# Fitting a minibinder to a bacterial thymidylate kinase-like protein

How can a small protein grip a surface where greasy patches lie among charged side chains? It has to cover the nonpolar carbon while offering partners to any polar groups it cuts off from water. That is the problem posed by this site on a bacterial thymidylate kinase-like domain-containing protein, which spans helices, loops and strands.

Target sequence: MNHISIEGMDGVGKTTTCRLLAERIGYKFIEKPLHYLFDDDGGIENYQTIARKVNSNPNRDFTSMFYALGSIYMYGMFQGEDIVTDRHLASNYAWSGTEHNKDVYDLAVKKLGAPRLTVILYSPTDVIVKRLIGRNKDDKDIERAKQSERIYSRMIEFCKAYHFPYVVIDTSKMNPEQTVDAILEELEKHD

The starting binder has 65 residues, with a long N-terminal loop followed by two helices: QVTFEFRPGRGVVDEAKSDELYELAYRIRAVRRNGNGSPAAAAEEAELRRRFDAVQAELQRLRRQ

All structures and binding changes here are computational predictions, unconfirmed by measurement. Each design alters the running best, initially the starting binder.

## Design 1: Val2Pro + Thr3Val + Tyr22Phe

This binder is predicted to be tighter than the running best. In the first helix, Phe22 keeps tyrosine's contacts with target Thr125, Val129 and Lys146 and adds Ile142 and Ala145, plausibly because a ring without a hydroxyl suits this largely nonpolar patch. In the loop, Val3 still meets target Glu186, while Pro2 gives up valine's contacts with Met174 and Ala182. Credit cannot be divided, and all three changes carry forward.

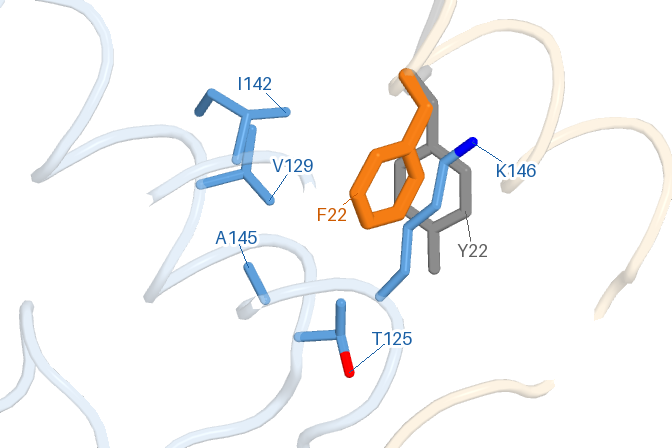
Tyr22Phe beside target Val129, Ile142 and Ala145, with the old side chain gray, the new one orange and target residues blue. Here and below, any dashes link polar atoms that lie close in one sampled model; the text follows the consensus of the predictions, so the two can differ.

## Design 2: Arg7Thr + Phe52Arg

The predicted affinity conferred by this pair trails far behind that of the running best. Loop position 7 only grazes the target with either residue. In the second helix, Phe52 lay against target Val129, Lys130 and Ile133; arginine keeps only Ile133 of these and forms a salt bridge with Asp139. The new charge pair probably cannot repay the lost hydrophobic cover.

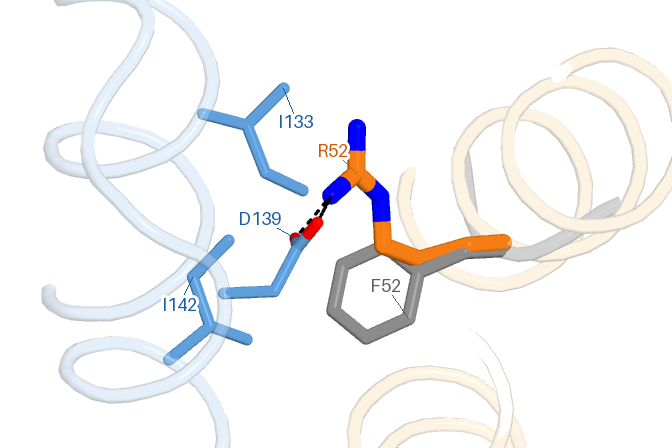
Phe52Arg near target Ile133, Asp139 and Ile142, with the old binder laid onto the new pose.

## Design 3: Leu21Met + Arg49Tyr + Phe52Leu

In terms of predicted binding, this trio is a large step backward. Met21 extends from target Asp126 to Thr125 and Val129, and Tyr49 touches Ile133 as arginine did. Leu52, however, loses target Val129 and Lys130 and scarcely reaches Ile133. This suggests that position 52 needs size and shape as well as hydrophobicity.

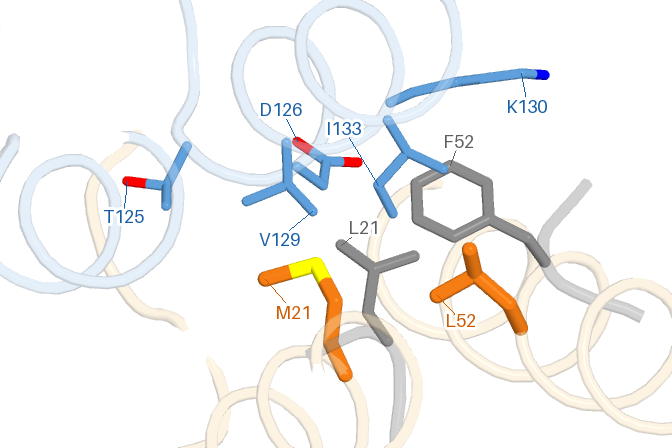
Phe52Leu and Leu21Met with target Thr125, Asp126, Val129, Lys130 and Ile133.

## Design 4: Glu20Arg + Gln60Glu

The modelled binder is likely tighter than the running best. Position 20 makes no lasting target contact before or after. In the second helix, Glu60 trades glutamine's hydrogen bond to target Asp126 for a salt bridge with Lys173. That pairing is a plausible source of the gain, although Arg20 could contribute indirectly. Both changes are kept.

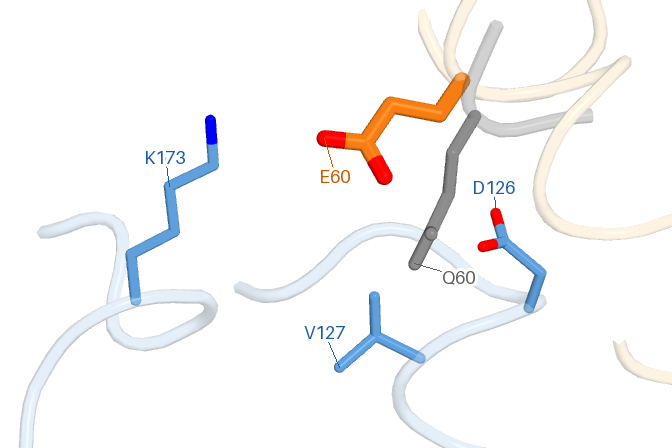
Gln60Glu with target Asp126, Val127 and Lys173.

## Design 5: Phe6Tyr + Glu15Leu + Leu21Val

The computed affinity roughly equals that of the running best. Tyr6 retains the ring's contacts with target Tyr122, Glu149, Tyr152, Ser153 and Ile156, adds Val168, and hydrogen-bonds to Glu149. Val21 adds target Val129, while position 15 stays off the interface. The extra contacts bring no evident benefit, and the changes are set aside.

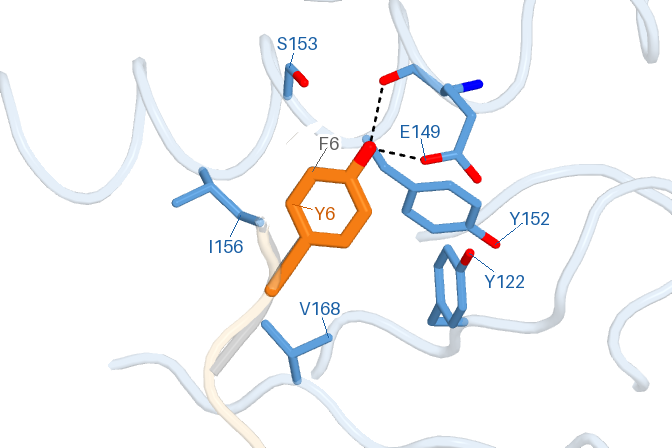
Phe6Tyr among target Tyr122, Glu149, Tyr152, Ser153, Ile156 and Val168.

## Design 6: Phe4Asn + Arg10Gln

For predicted binding, these loop changes are a step backward. Phe4 rested on target Tyr122, Val168 and Asp170 and made a backbone hydrogen bond with Val168. Small, polar Asn4 only brushes the strand, and neighboring Pro2 and Val3 lose contacts too. Position 10 remains peripheral, so losing the ring that holds down this stretch is the likelier cause.

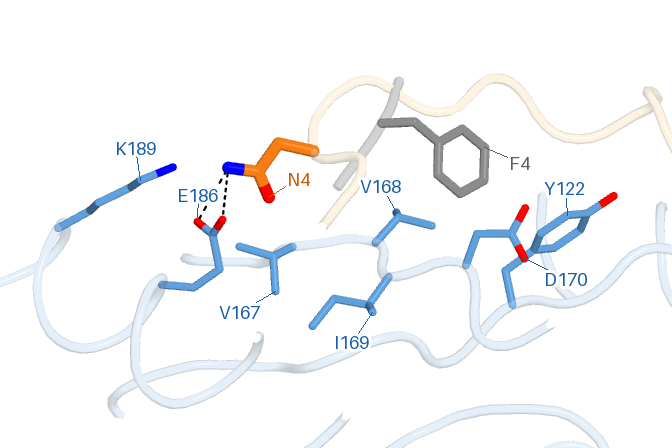
Phe4Asn near target Tyr122, Val167, Val168 and Asp170.

## Design 7: Phe6Tyr + Ser18Thr + Leu21Val

This binder is expected to be tighter than the running best. Tyr6 now hydrogen-bonds to target Ser153 as well as Glu149, Val21 again reaches Val129, and Thr18 lightly touches Thr125. Binder Arg10 and Gly11 gain backbone hydrogen bonds to target Glu149 and Thr125, respectively, suggesting a better-seated loop.

Design 5 shared Tyr6 and Val21, so the difference lies in adding Thr18, omitting Leu15, or both. All three changes carry forward.

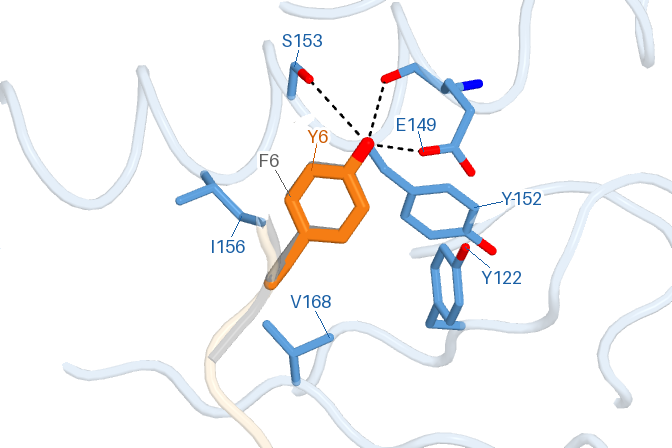
Phe6Tyr with target Glu149, Ser153 and nearby Tyr122, Tyr152 and Ile156.

## Design 8: Phe4Leu + Gly9Ala + Leu59Tyr

The affinity predicted for this combination falls far short of the running best. Leu4 keeps only target Asp170, losing Tyr122, Val168 and Ile169, and Ala9 lacks glycine's backbone hydrogen bond to Glu149. In the second helix, Tyr59 meets target Asp126 as leucine did. Either loop change could be responsible, but leucine appears a poor stand-in for the ring.

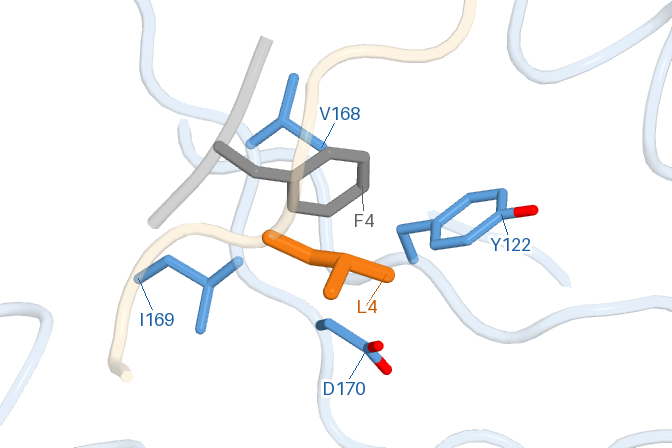
Phe4Leu with target Tyr122, Val168, Ile169 and Asp170.

## Design 9: Tyr6Phe + Arg10Asp + Gly11Val

In modelled binding, this is a major setback. No reliable pose emerges, so only the old contacts offer clues. Phe6 lacks the hydroxyl that reached target Glu149 and Ser153, and Val11 adds bulk where the backbone lay close to the target. Asp10 replaces a salt bridge to target Asp170 with a like charge, which could repel.

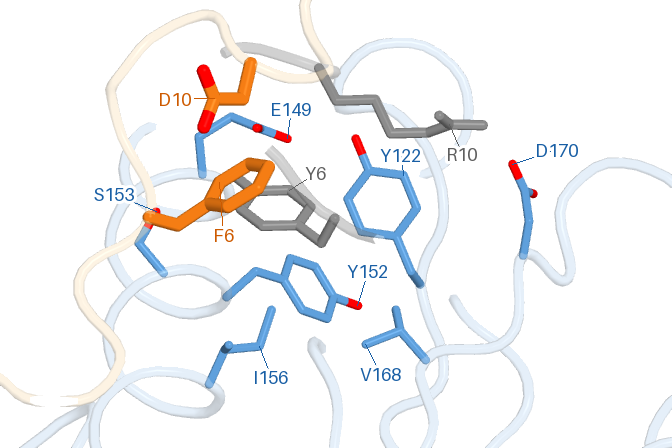
Tyr6Phe and Arg10Asp near target Glu149, Ser153 and Asp170, with the variant laid onto the earlier pose.

## Design 10: Gly9Thr + Arg32Ile

The prediction is a looser binder than the running best. In the first helix, Ile32 meets target Lys137, whereas arginine only skimmed Ile133 and Gly134. Thr9 loses the backbone hydrogen bond to target Glu149, and binder Tyr6, Arg10 and Gly11 also lose hydrogen bonds. The loop may need glycine's unusual backbone freedom here.

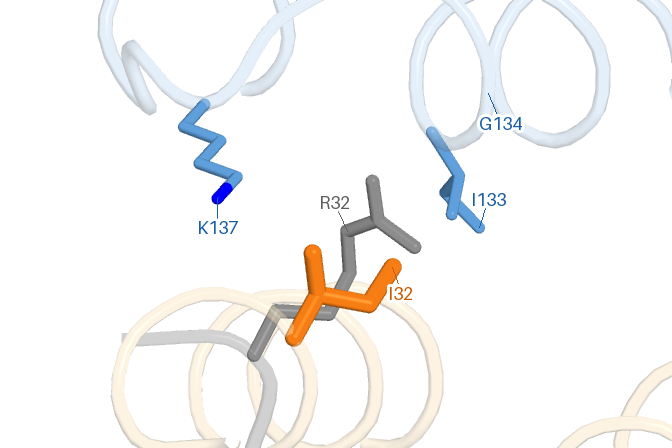
Arg32Ile near target Ile133, Gly134 and Lys137.

## Design 11: Pro8Leu + Arg10Glu + Phe52Met

The computed affinity lags far behind that of the running best, and the binder cannot be placed with confidence. Pro8 had little target contact but may have shaped the loop. Glu10 puts an acid where arginine paired with target Asp170, and Met52 removes the ring from Val129, Lys130 and Ile133. Any of these could contribute.

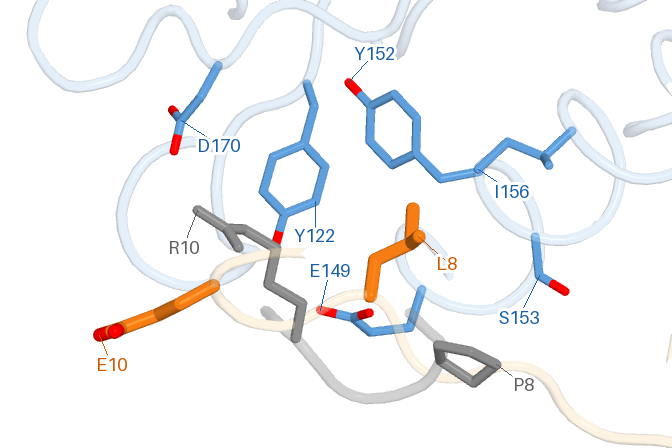
Pro8Leu and Arg10Glu near target Glu149, Ser153 and Asp170.

## Design 12: Gly11Tyr + Tyr26Met

In terms of predicted binding, this pair is neither a gain nor a loss. Tyr11 exchanges glycine's backbone hydrogen bonds for packing against target Tyr122. In the first helix, Met26 keeps target Asp139 and Ile142 but loses the hydrogen bonds to Glu143 and Lys146. Those bonds may be dispensable, or the changes may offset each other. Neither is kept.

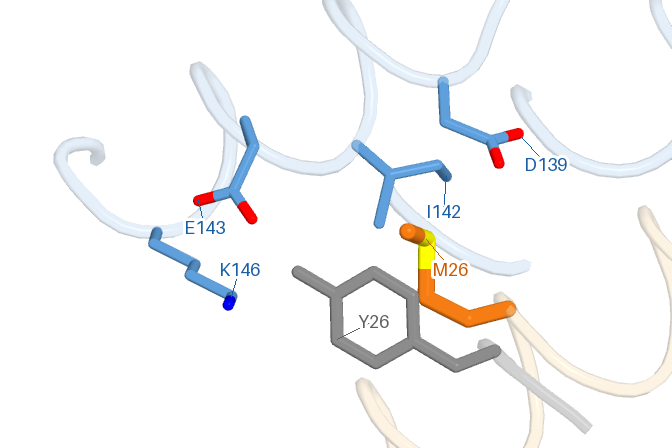
Tyr26Met with target Asp139, Ile142, Glu143 and Lys146.

## Design 13: Val12Thr + Arg29Tyr

This binder is predicted to be about on par with the running best, which stays. Loop position 12 remains marginal. In the first helix, Arg29 formed salt bridges with target Asp139 and Asp141 and hydrogen bonds to nearby backbone. Tyr29 loses the charge pairs but bonds to the target backbone at Leu132 and Lys137 and lies against Ile133 and Ile142, perhaps in compensation.

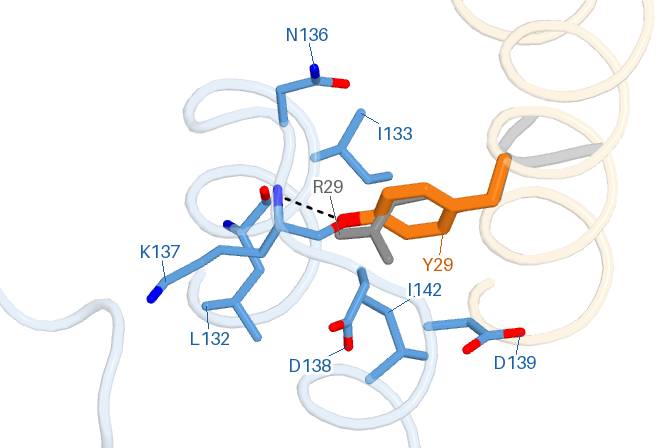
Arg29Tyr with target Leu132, Ile133, Lys137, Asp139 and Ile142.

## Design 14: Arg29Leu + Asp53Glu

The expected affinity approximately matches that of the running best, so neither change is adopted. In the second helix, Glu53 preserves the salt bridge to target Lys130. Leu29 merely touches target Asp138 and Asp139, abandoning arginine's whole polar network. That network may be worth less than it looks, since water competes for exposed charges.

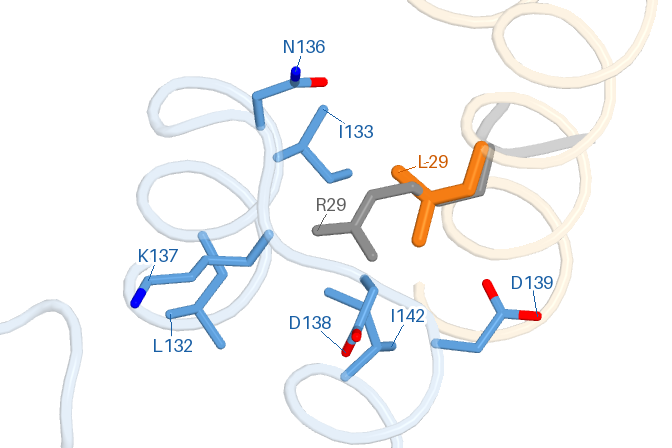
Arg29Leu near target Ile133, Asp138, Asp139 and Ile142.

## Design 15: Phe22Ala + Tyr26Phe + Arg32Asn

For computed binding, these changes are a step backward. Ala22 retains only target Lys146, Phe26 retains only Ile142, and Asn32 has no persistent contact. Position 26 lost its hydrogen bonds without evident cost in design 12, so uncovering target Val129, Ile142 and Ala145 at position 22 is the stronger suspect.

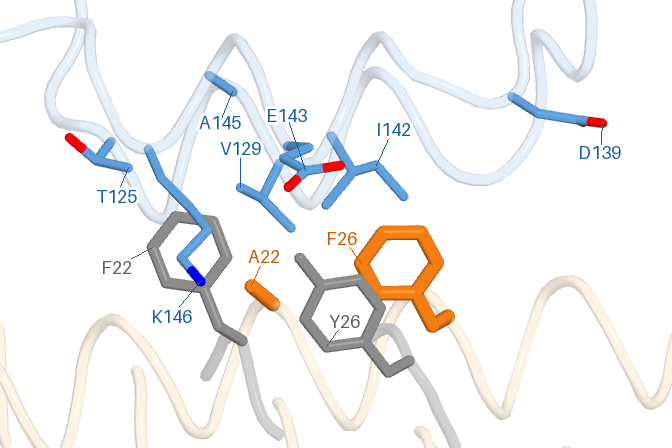
Phe22Ala and Tyr26Phe with target Val129, Ile142, Glu143, Ala145 and Lys146.

## Design 16: Gly9Tyr + Tyr26Gly

The modelled binder is much looser than the running best, and its pose shifts. Tyr9 meets target Tyr122, Tyr152 and Ile156, the surface binder Tyr6 used, while binder Phe4 loses Tyr122. Gly26 makes no stable contact and may also weaken its helix. The new ring seems to rearrange the interface instead of extending it.

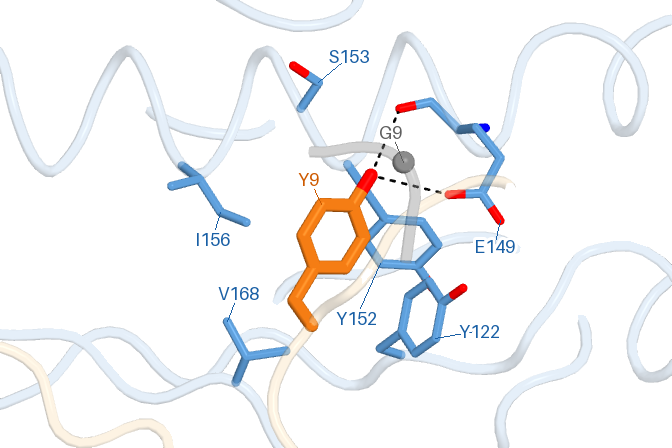
Gly9Tyr near target Tyr122, Glu149, Tyr152 and Ile156, with the old binder laid onto the new pose.

## The overall best

Design 7 is the overall best, with a confidently modelled interface and predicted binding far better than the starting binder's. It carries Val2Pro + Thr3Val + Phe6Tyr + Ser18Thr + Glu20Arg + Leu21Val + Tyr22Phe + Gln60Glu.

Final sequence: QPVFEYRPGRGVVDEAKTDRVFELAYRIRAVRRNGNGSPAAAAEEAELRRRFDAVQAELERLRRQ

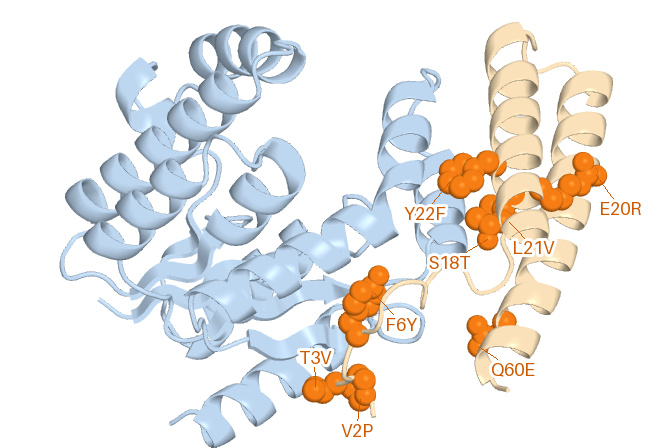
The final complex, with the target pale blue, the binder pale orange and side chains that differ from the start as orange spheres.

## What this target wants

The predictions favor aromatic rings at four binder positions: Phe4 on the target strand around Val168, Tyr6 beside Tyr152 and Ile156 with its hydroxyl toward Glu149 and Ser153, Phe22 over Val129 and Ile142, and Phe52 over Val129 and Ile133. In the binder's loop, they favor Gly9 and Arg10, which pairs with target Asp170. Along the helices, they favor acids facing target Lys130 and Lys173, at binder positions 53 and 60.

Binder position 29 appears tolerant, and position 26 accepts methionine, at least alongside Tyr11. The predictions discourage replacing the rings at 4, 22 or 52 with nonaromatic residues, adding a side chain at 9, placing an acid at 10, or stripping position 26 to glycine. Because every design combined changes, each of these preferences remains an inference.